# Mutating a nanobody against PurS

The target was phosphoribosylformylglycinamidine synthase subunit PurS, from Chloroflexota.

Target sequence: MELNMQIKANIYISLKPSVSDPQGLTISQSLQQLGFNGINSVRAGKYIEVTIESPSMKYAEDEINQMCEKLLANPIIEHYKFDLIASD

Starting nanobody, numbered sequentially along the chain: QVQLQESGGGLVQAGGSLKLSCTASGLVSSLYTMGWFRQIARKKREFVASIRTGSGRTNYLDSVKGRFIISRDDAKNTLYLQMNSLKPEDTAVYYCAAAEWYGNLREEDDFEYWGQGTQVTVSS

The predicted pose of the binder on its target:
Amino acid sequence: MELNMQIKANIYISLKPSVSDPQGLTISQSLQQLGFNGINSVRAGKYIEVTIESPSMKYAEDEINQMCEKLLANPIIEHYKFDLIASD
Amino acid sequence: QVQLQESGGGLVQAGGSLKLSCTASGLVSSLYTMGWFRQIARKKREFVASIRTGSGRTNYLDSVKGRFIISRDDAKNTLYLQMNSLKPEDTAVYYCAAAEWYGNLREEDDFEYWGQGTQVTVSS
Repeated sequence: MELNMQIKANIYISLKPSVSDPQGLTISQSLQQLGFNGINSVRAGKYIEVTIESPSMKYAEDEINQMCEKLLANPIIEHYKFDLIASD
Repeated sequence: QVQLQESGGGLVQAGGSLKLSCTASGLVSSLYTMGWFRQIARKKREFVASIRTGSGRTNYLDSVKGRFIISRDDAKNTLYLQMNSLKPEDTAVYYCAAAEWYGNLREEDDFEYWGQGTQVTVSS
């Protein structure tokens, strides 16, 4: 008997700290022009939601890691993390 | 707040072995990658090994592959480095490091939390 659960992955992908972020710089400049004067930095990233069927949370964790490594994150310039939420 | 504390350093003869430990405390549930770096005087910290806390996947500096084994006890939040066949060039201060991220983490700046270091001295 195979028992699968539906799992939602909330995936956060951003540039590594040492990587330049032109989008973040442009956003910072625009916010300062709008009067937000206390800004030290702005960093932009990606948020991706993936829903999968999986036999376990551990299996899902490995699958989401592989998706990030193979496609969702650029391993040279980005790092990632995620939350897994099971649904009934 | 995460605190890392190394132990197990010391003096050892060339060809010998040491096992380093690093205990993580505080808000440790989001530590996704842990690793070891080493520093020879006045040089940048050199990546030695890393392990992902979930899958246990490991990466090694080429010069230590086959001699060093990184491992982790999830229940104790303790990271280990088994160092075998030690050479004088392995002499360094060894640092435990941790990150709240996954990825290809091999640079000093990729890690957010650091221990105070433990001295390993390999005599000829």

All structures and effects here were computed, and none was confirmed by experiment.

## 1. L105->Q

L105, in the nanobody's CDR3, only grazed target K16 and H79. Replacing it was predicted to impair binding severely. Glutamine found no steady partner, and neighbouring N104 lost its backbone hydrogen bond to target K16, although new contacts formed elsewhere. Leucine may have helped shape the loop.

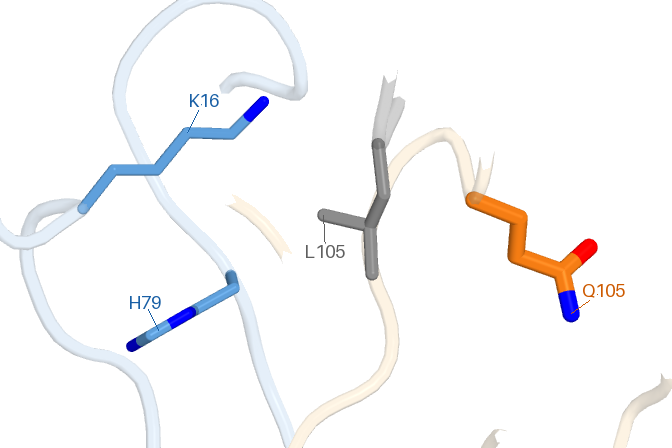
L105->Q beside target K16 and H79, with the old side chain gray, the new one orange and target residues blue. These views use one predicted model apiece and draw its polar contacts as dashes; some don't hold up in repeat predictions, and the text doesn't count them.

## 2. W101->F/G103->R

In CDR3, W101 lay against target H79, Y80 and K81, while G103 brushed target E69 and Y80. Predicted binding suffered badly, and the mutant could not be placed reliably. A smaller ring or a crowded glycine site could have been responsible.

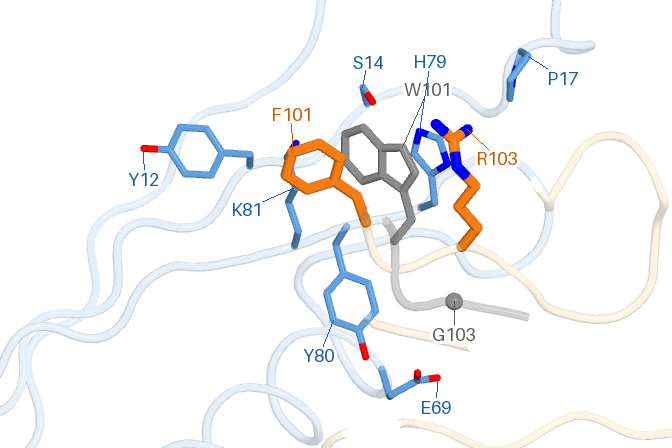
W101->F/G103->R overlaid on the parent's pose, near target H79, Y80 and K81.

## 3. Y32->K/R57->E

Y32 in CDR1 rested on target K81, and R57 in CDR2 had no steady partner. The pair was predicted to impair binding. K32 hardly reached target D83, E57 made no lasting contact, and the nanobody shifted, its R52 trading target E69 for E61 and D62. An acid at 57 may have been unwelcome near that acidic helix.

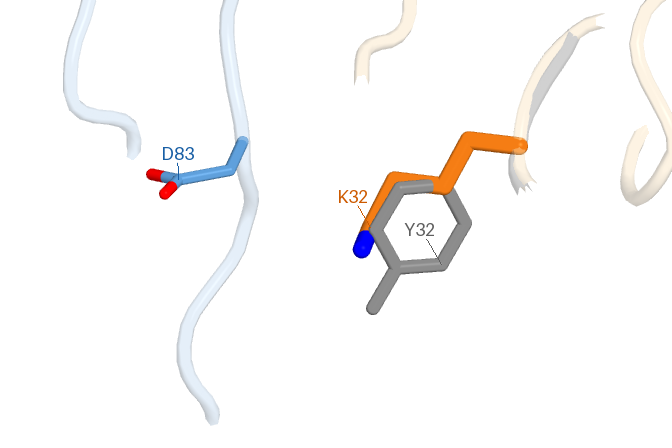
Y32->K near target D83, with the parent overlaid on the mutant's pose.

## 4. G103->L/D110->Y

G103 sat lightly against target E69 and Y80, and D110, also in CDR3, just reached target K16. A large loss of binding was predicted. No dependable pose emerged, perhaps because the loop could not accommodate the added bulk.

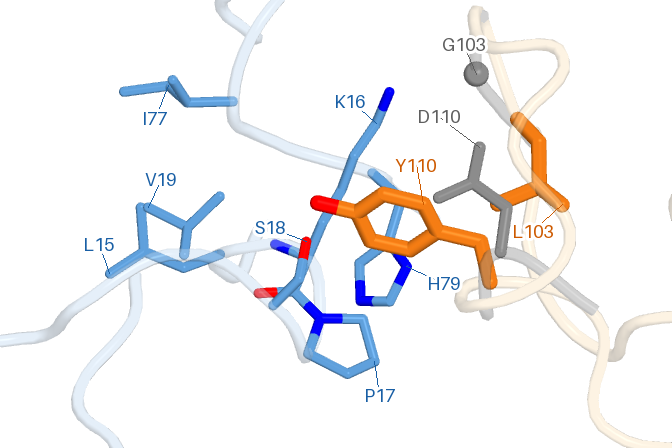
G103->L/D110->Y overlaid on the parent's pose, near target K16, S18 and H79.

## 5. D109->E

D109 in CDR3 skimmed target P17 and S18. This mutation was predicted to improve binding, and the mutant became the parent. E109 and E107 now packed on target S18, D110 hydrogen-bonded to its backbone, and L105 settled against target K16. The extra methylene seems to have helped seat this whole stretch on the target loop.

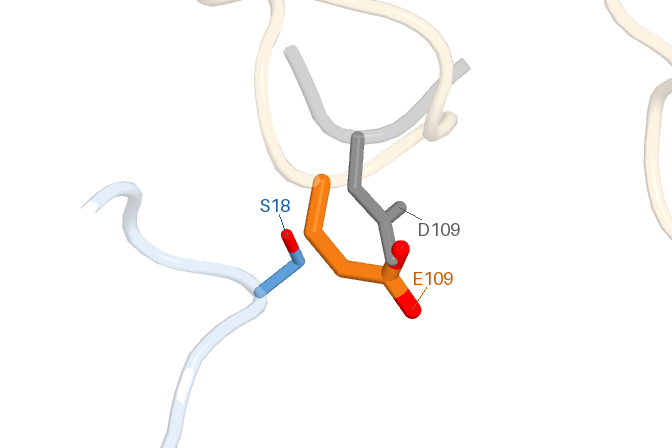
D109->E beside target S18.

## 6. Y102->R/L105->R

In CDR3, Y102 packed on target N65, Y80 and F82 and bonded backbone to backbone with Y80, while L105 leaned on target K16. Together the mutations were predicted to impair binding greatly. R102 kept the backbone bond and gained a salt bridge to target E61, but R105 put a positive charge beside target K16. That likely repulsion, and the loss of the nanobody's salt bridges to target E69, may have outweighed the gains.

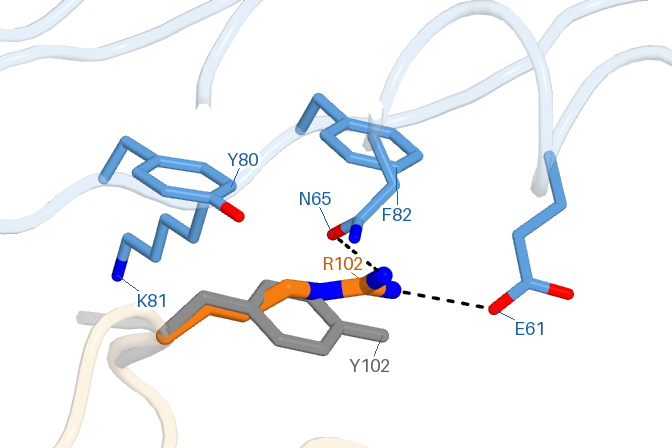
Y102->R among target E61, N65, Y80 and F82.

## 7. G103->V/E109->T

G103 had no steady contact in the parent, and E109 lay against target S18. Modelled binding fell sharply. Neither new residue engaged the target, and the pose shifted, breaking bonds to target E69 and K16. Threonine may have been too short, or valine too rigid for a glycine site.

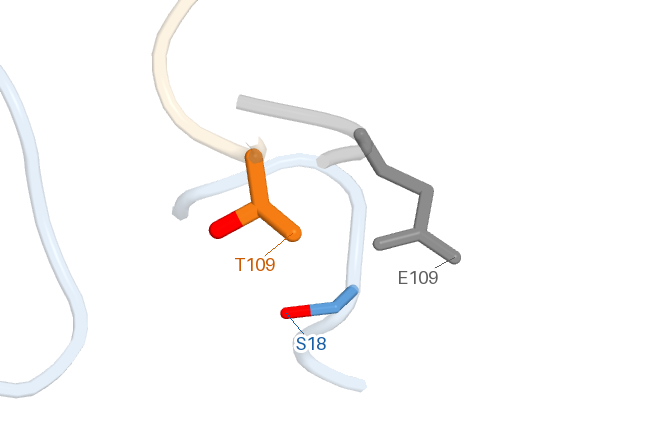
E109->T beside target S18.

## 8. L105->I/E107->Q

L105 packed on target K16, and E107 on target S18. These conservative changes were predicted to impair binding severely. I105 only brushed target H79, Q107 barely reached S18, and the nanobody's D110 lost its hold on K16 and S18. The contacts along this stretch apparently depended on one another.

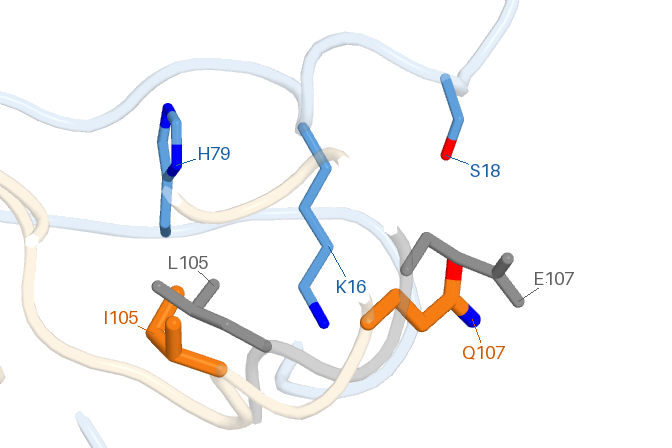
L105->I/E107->Q near target K16, S18 and H79.

## 9. Y32->R/N104->D

Y32 rested on target K81, and N104 made a backbone hydrogen bond to target K16. The prediction was for improved binding, so both mutations were carried forward. R32 and D104 kept the same contacts, which leaves the gain unexplained, though a negative charge near the target lysine might have helped.

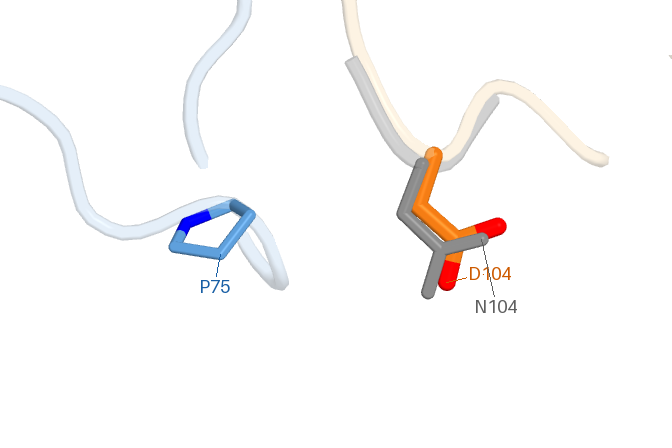
N104->D near target P75.

## 10. R52->S/G54->L

In CDR2, R52 formed a salt bridge with target E69, and G54 grazed target K58. The double mutant was predicted to improve binding and became the new parent. S52 had no steady partner, but L54 packed on target E61, N65 and F82. Covering this patch between helix and strand plausibly repaid the lost salt bridge, especially as R57 still paired with target E69.

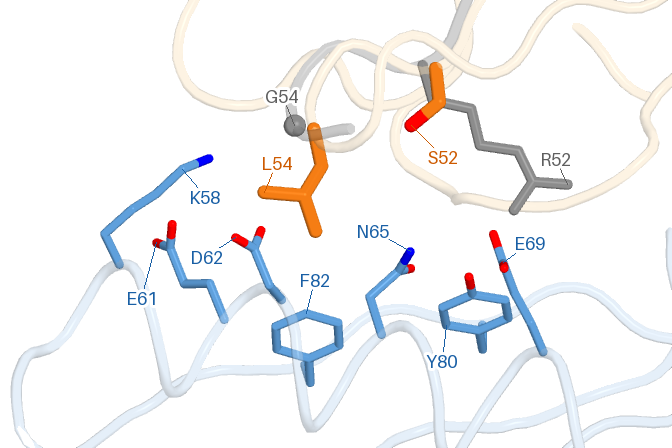
R52->S/G54->L near target E61, N65, E69 and F82.

## 11. E100->L

E100 in CDR3 made only glancing contact with target K81. Predicted binding was essentially unchanged, and the parent was retained. Leucine touched K81 just as lightly, suggesting that this side chain contributed little.

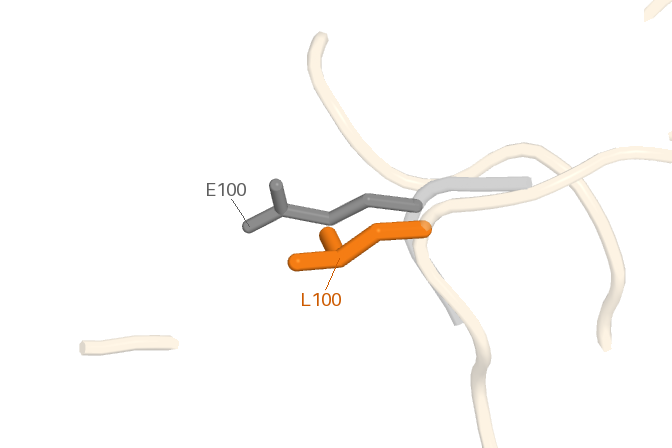
E100->L, with no target residue close enough to be drawn.

## 12. L31->I/D104->N

L31 in CDR1 had no steady partner, while D104 held the backbone hydrogen bond to target K16. The changes were predicted to impair binding. The nanobody took a different pose, with N104 on target H79 and Y80 and I31 still unengaged. This fits a preference for aspartate at 104, although a role for I31 cannot be excluded.

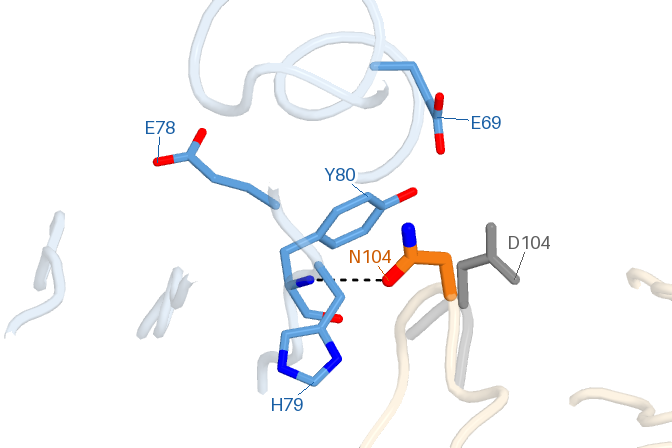
D104->N near target H79 and Y80, with the parent overlaid on the mutant's pose.

## 13. L105->T/E107->L

L105 and E107 lay against target K16 and S18, respectively. Binding was predicted to be far weaker, and no reliable placement was found. Shortening one side chain while stripping the other's charge may have unsettled CDR3.

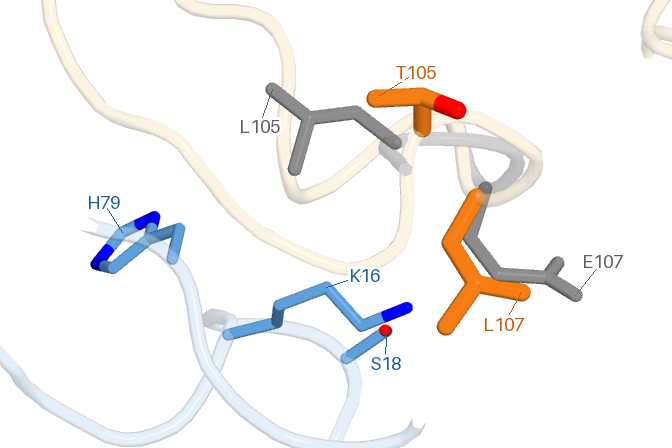
L105->T/E107->L overlaid on the parent's pose, near target K16, S18 and H79.

## 14. D110->Y

D110 packed on target K16 and hydrogen-bonded to target S18, including its backbone. Tyrosine was predicted to impair binding greatly. The pose changed, taking Y110 to target H79 and K81. The ring probably could not fit where the small carboxylate had bonded.

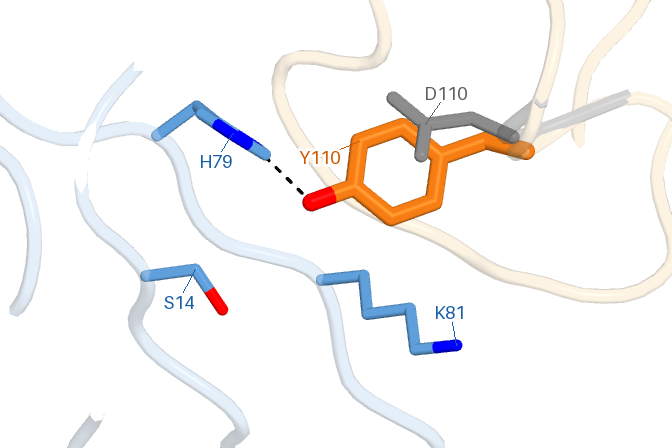
D110->Y near target S14, H79 and K81, with the parent overlaid on the mutant's pose.

## 15. D110->K

Here lysine replaced the aspartate that held target K16 and S18. Predicted binding dropped steeply. K110 lay on target K81 in a different pose. Lysine cannot accept hydrogen bonds as aspartate does, and would probably have been repelled by target K16.

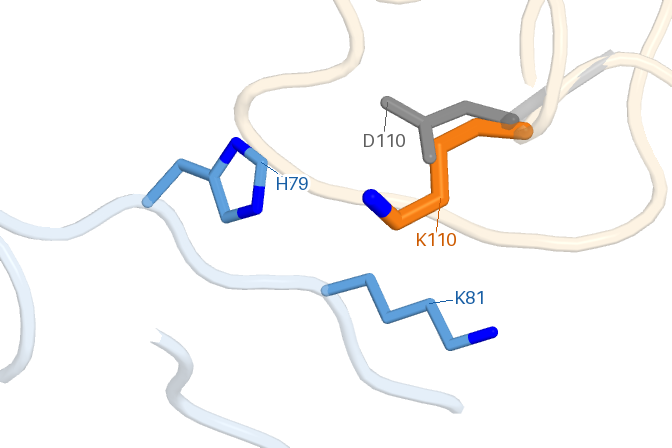
D110->K near target H79 and K81, with the parent overlaid on the mutant's pose.

## 16. Y102->F/D110->E

Y102 paired with the backbone of target Y80 and packed on Y80 and F82, while D110 gripped target K16 and S18. This combination was predicted to impair binding. F102 kept tyrosine's contacts, whereas E110 packed on target K16 and P17 without bonding to S18, and L54, L105 and E107 lost packing. The longer acid was the likelier cause, though it was not tested alone.

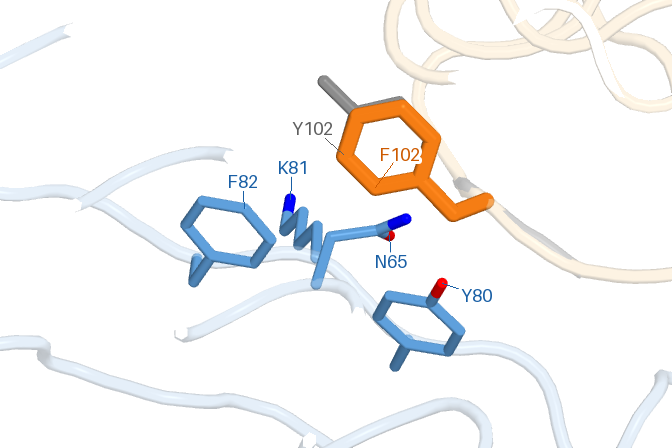
Y102->F among target N65, Y80, K81 and F82.

## 17. Y102->E

The ring of Y102 lay on target Y80 and F82, with its backbone bonded to Y80. Weaker binding was predicted for glutamate. The backbone bond survived, but packing on F82 disappeared, as did R32's contact with target K81. An acid was probably a poor cover for this aromatic patch.

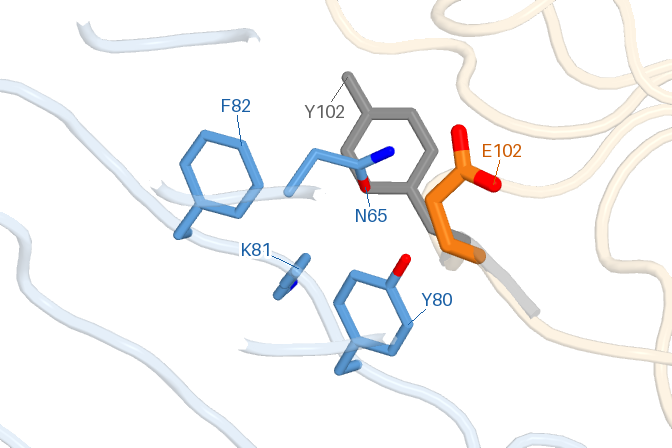
Y102->E among target N65, Y80, K81 and F82.

## 18. D110->L

D110 sat against target K16 and hydrogen-bonded to target S18. Leucine was predicted to impair binding severely. The nanobody again moved, leaving L110 on target H79. Leucine branches like aspartate but its side chain cannot hydrogen-bond, which suggests that shape was not enough.

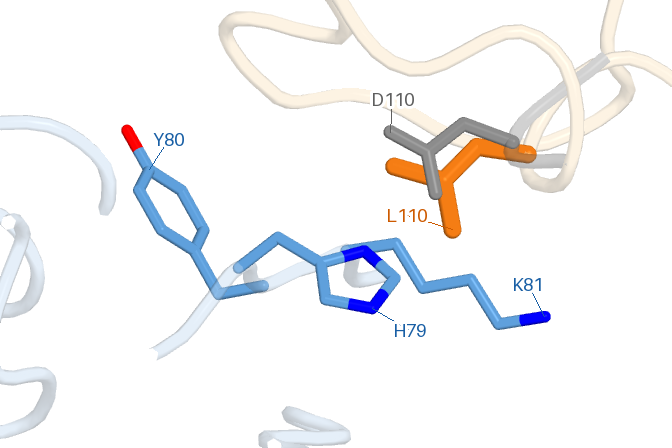
D110->L near target H79, Y80 and K81, with the parent overlaid on the mutant's pose.

## What this target wants from a binder

The best design was mutant 10, which carried Y32->R/R52->S/G54->L/N104->D/D109->E. It had a confidently modelled interface and was predicted to bind far better than the starting nanobody.

Final sequence: QVQLQESGGGLVQAGGSLKLSCTASGLVSSLRTMGWFRQIARKKREFVASISTLSGRTNYLDSVKGRFIISRDDAKNTLYLQMNSLKPEDTAVYYCAAAEWYGDLREEEDFEYWGQGTQVTVSS

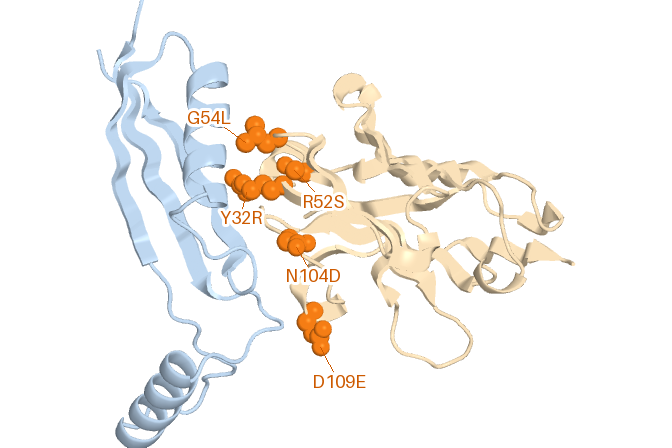
The final complex, with the target pale blue, the nanobody pale orange and side chains that differ from the start as orange spheres.

The predictions favored aromatic side chains on the target's strands: binder W101 against Y12, H79, Y80 and K81, and binder Y102 against Y80 and F82, with a backbone bond to Y80. Nearby, the best design placed R32 on target K81, a hydrophobic L54 on target E61, N65 and F82, and a positive R57 opposite target E69. R32 and L54 each arrived with a second mutation, so their individual worth remains uncertain.

At the target's K16 to S18 loop, the predictions favored an acidic stretch of CDR3, made of D104, E107, E109 and D110, with leucine at 105. Length seemed to matter as well as charge: glutamate outdid aspartate at 109, while no replacement matched aspartate at 110.

The predictions argued against positive charge near target K16, an acid at binder position 102, and any of the tested substitutes for binder L105 or D110. Every mutant that replaced binder G103 also fared much worse, though always alongside another change, so keeping that glycine is the cautious choice.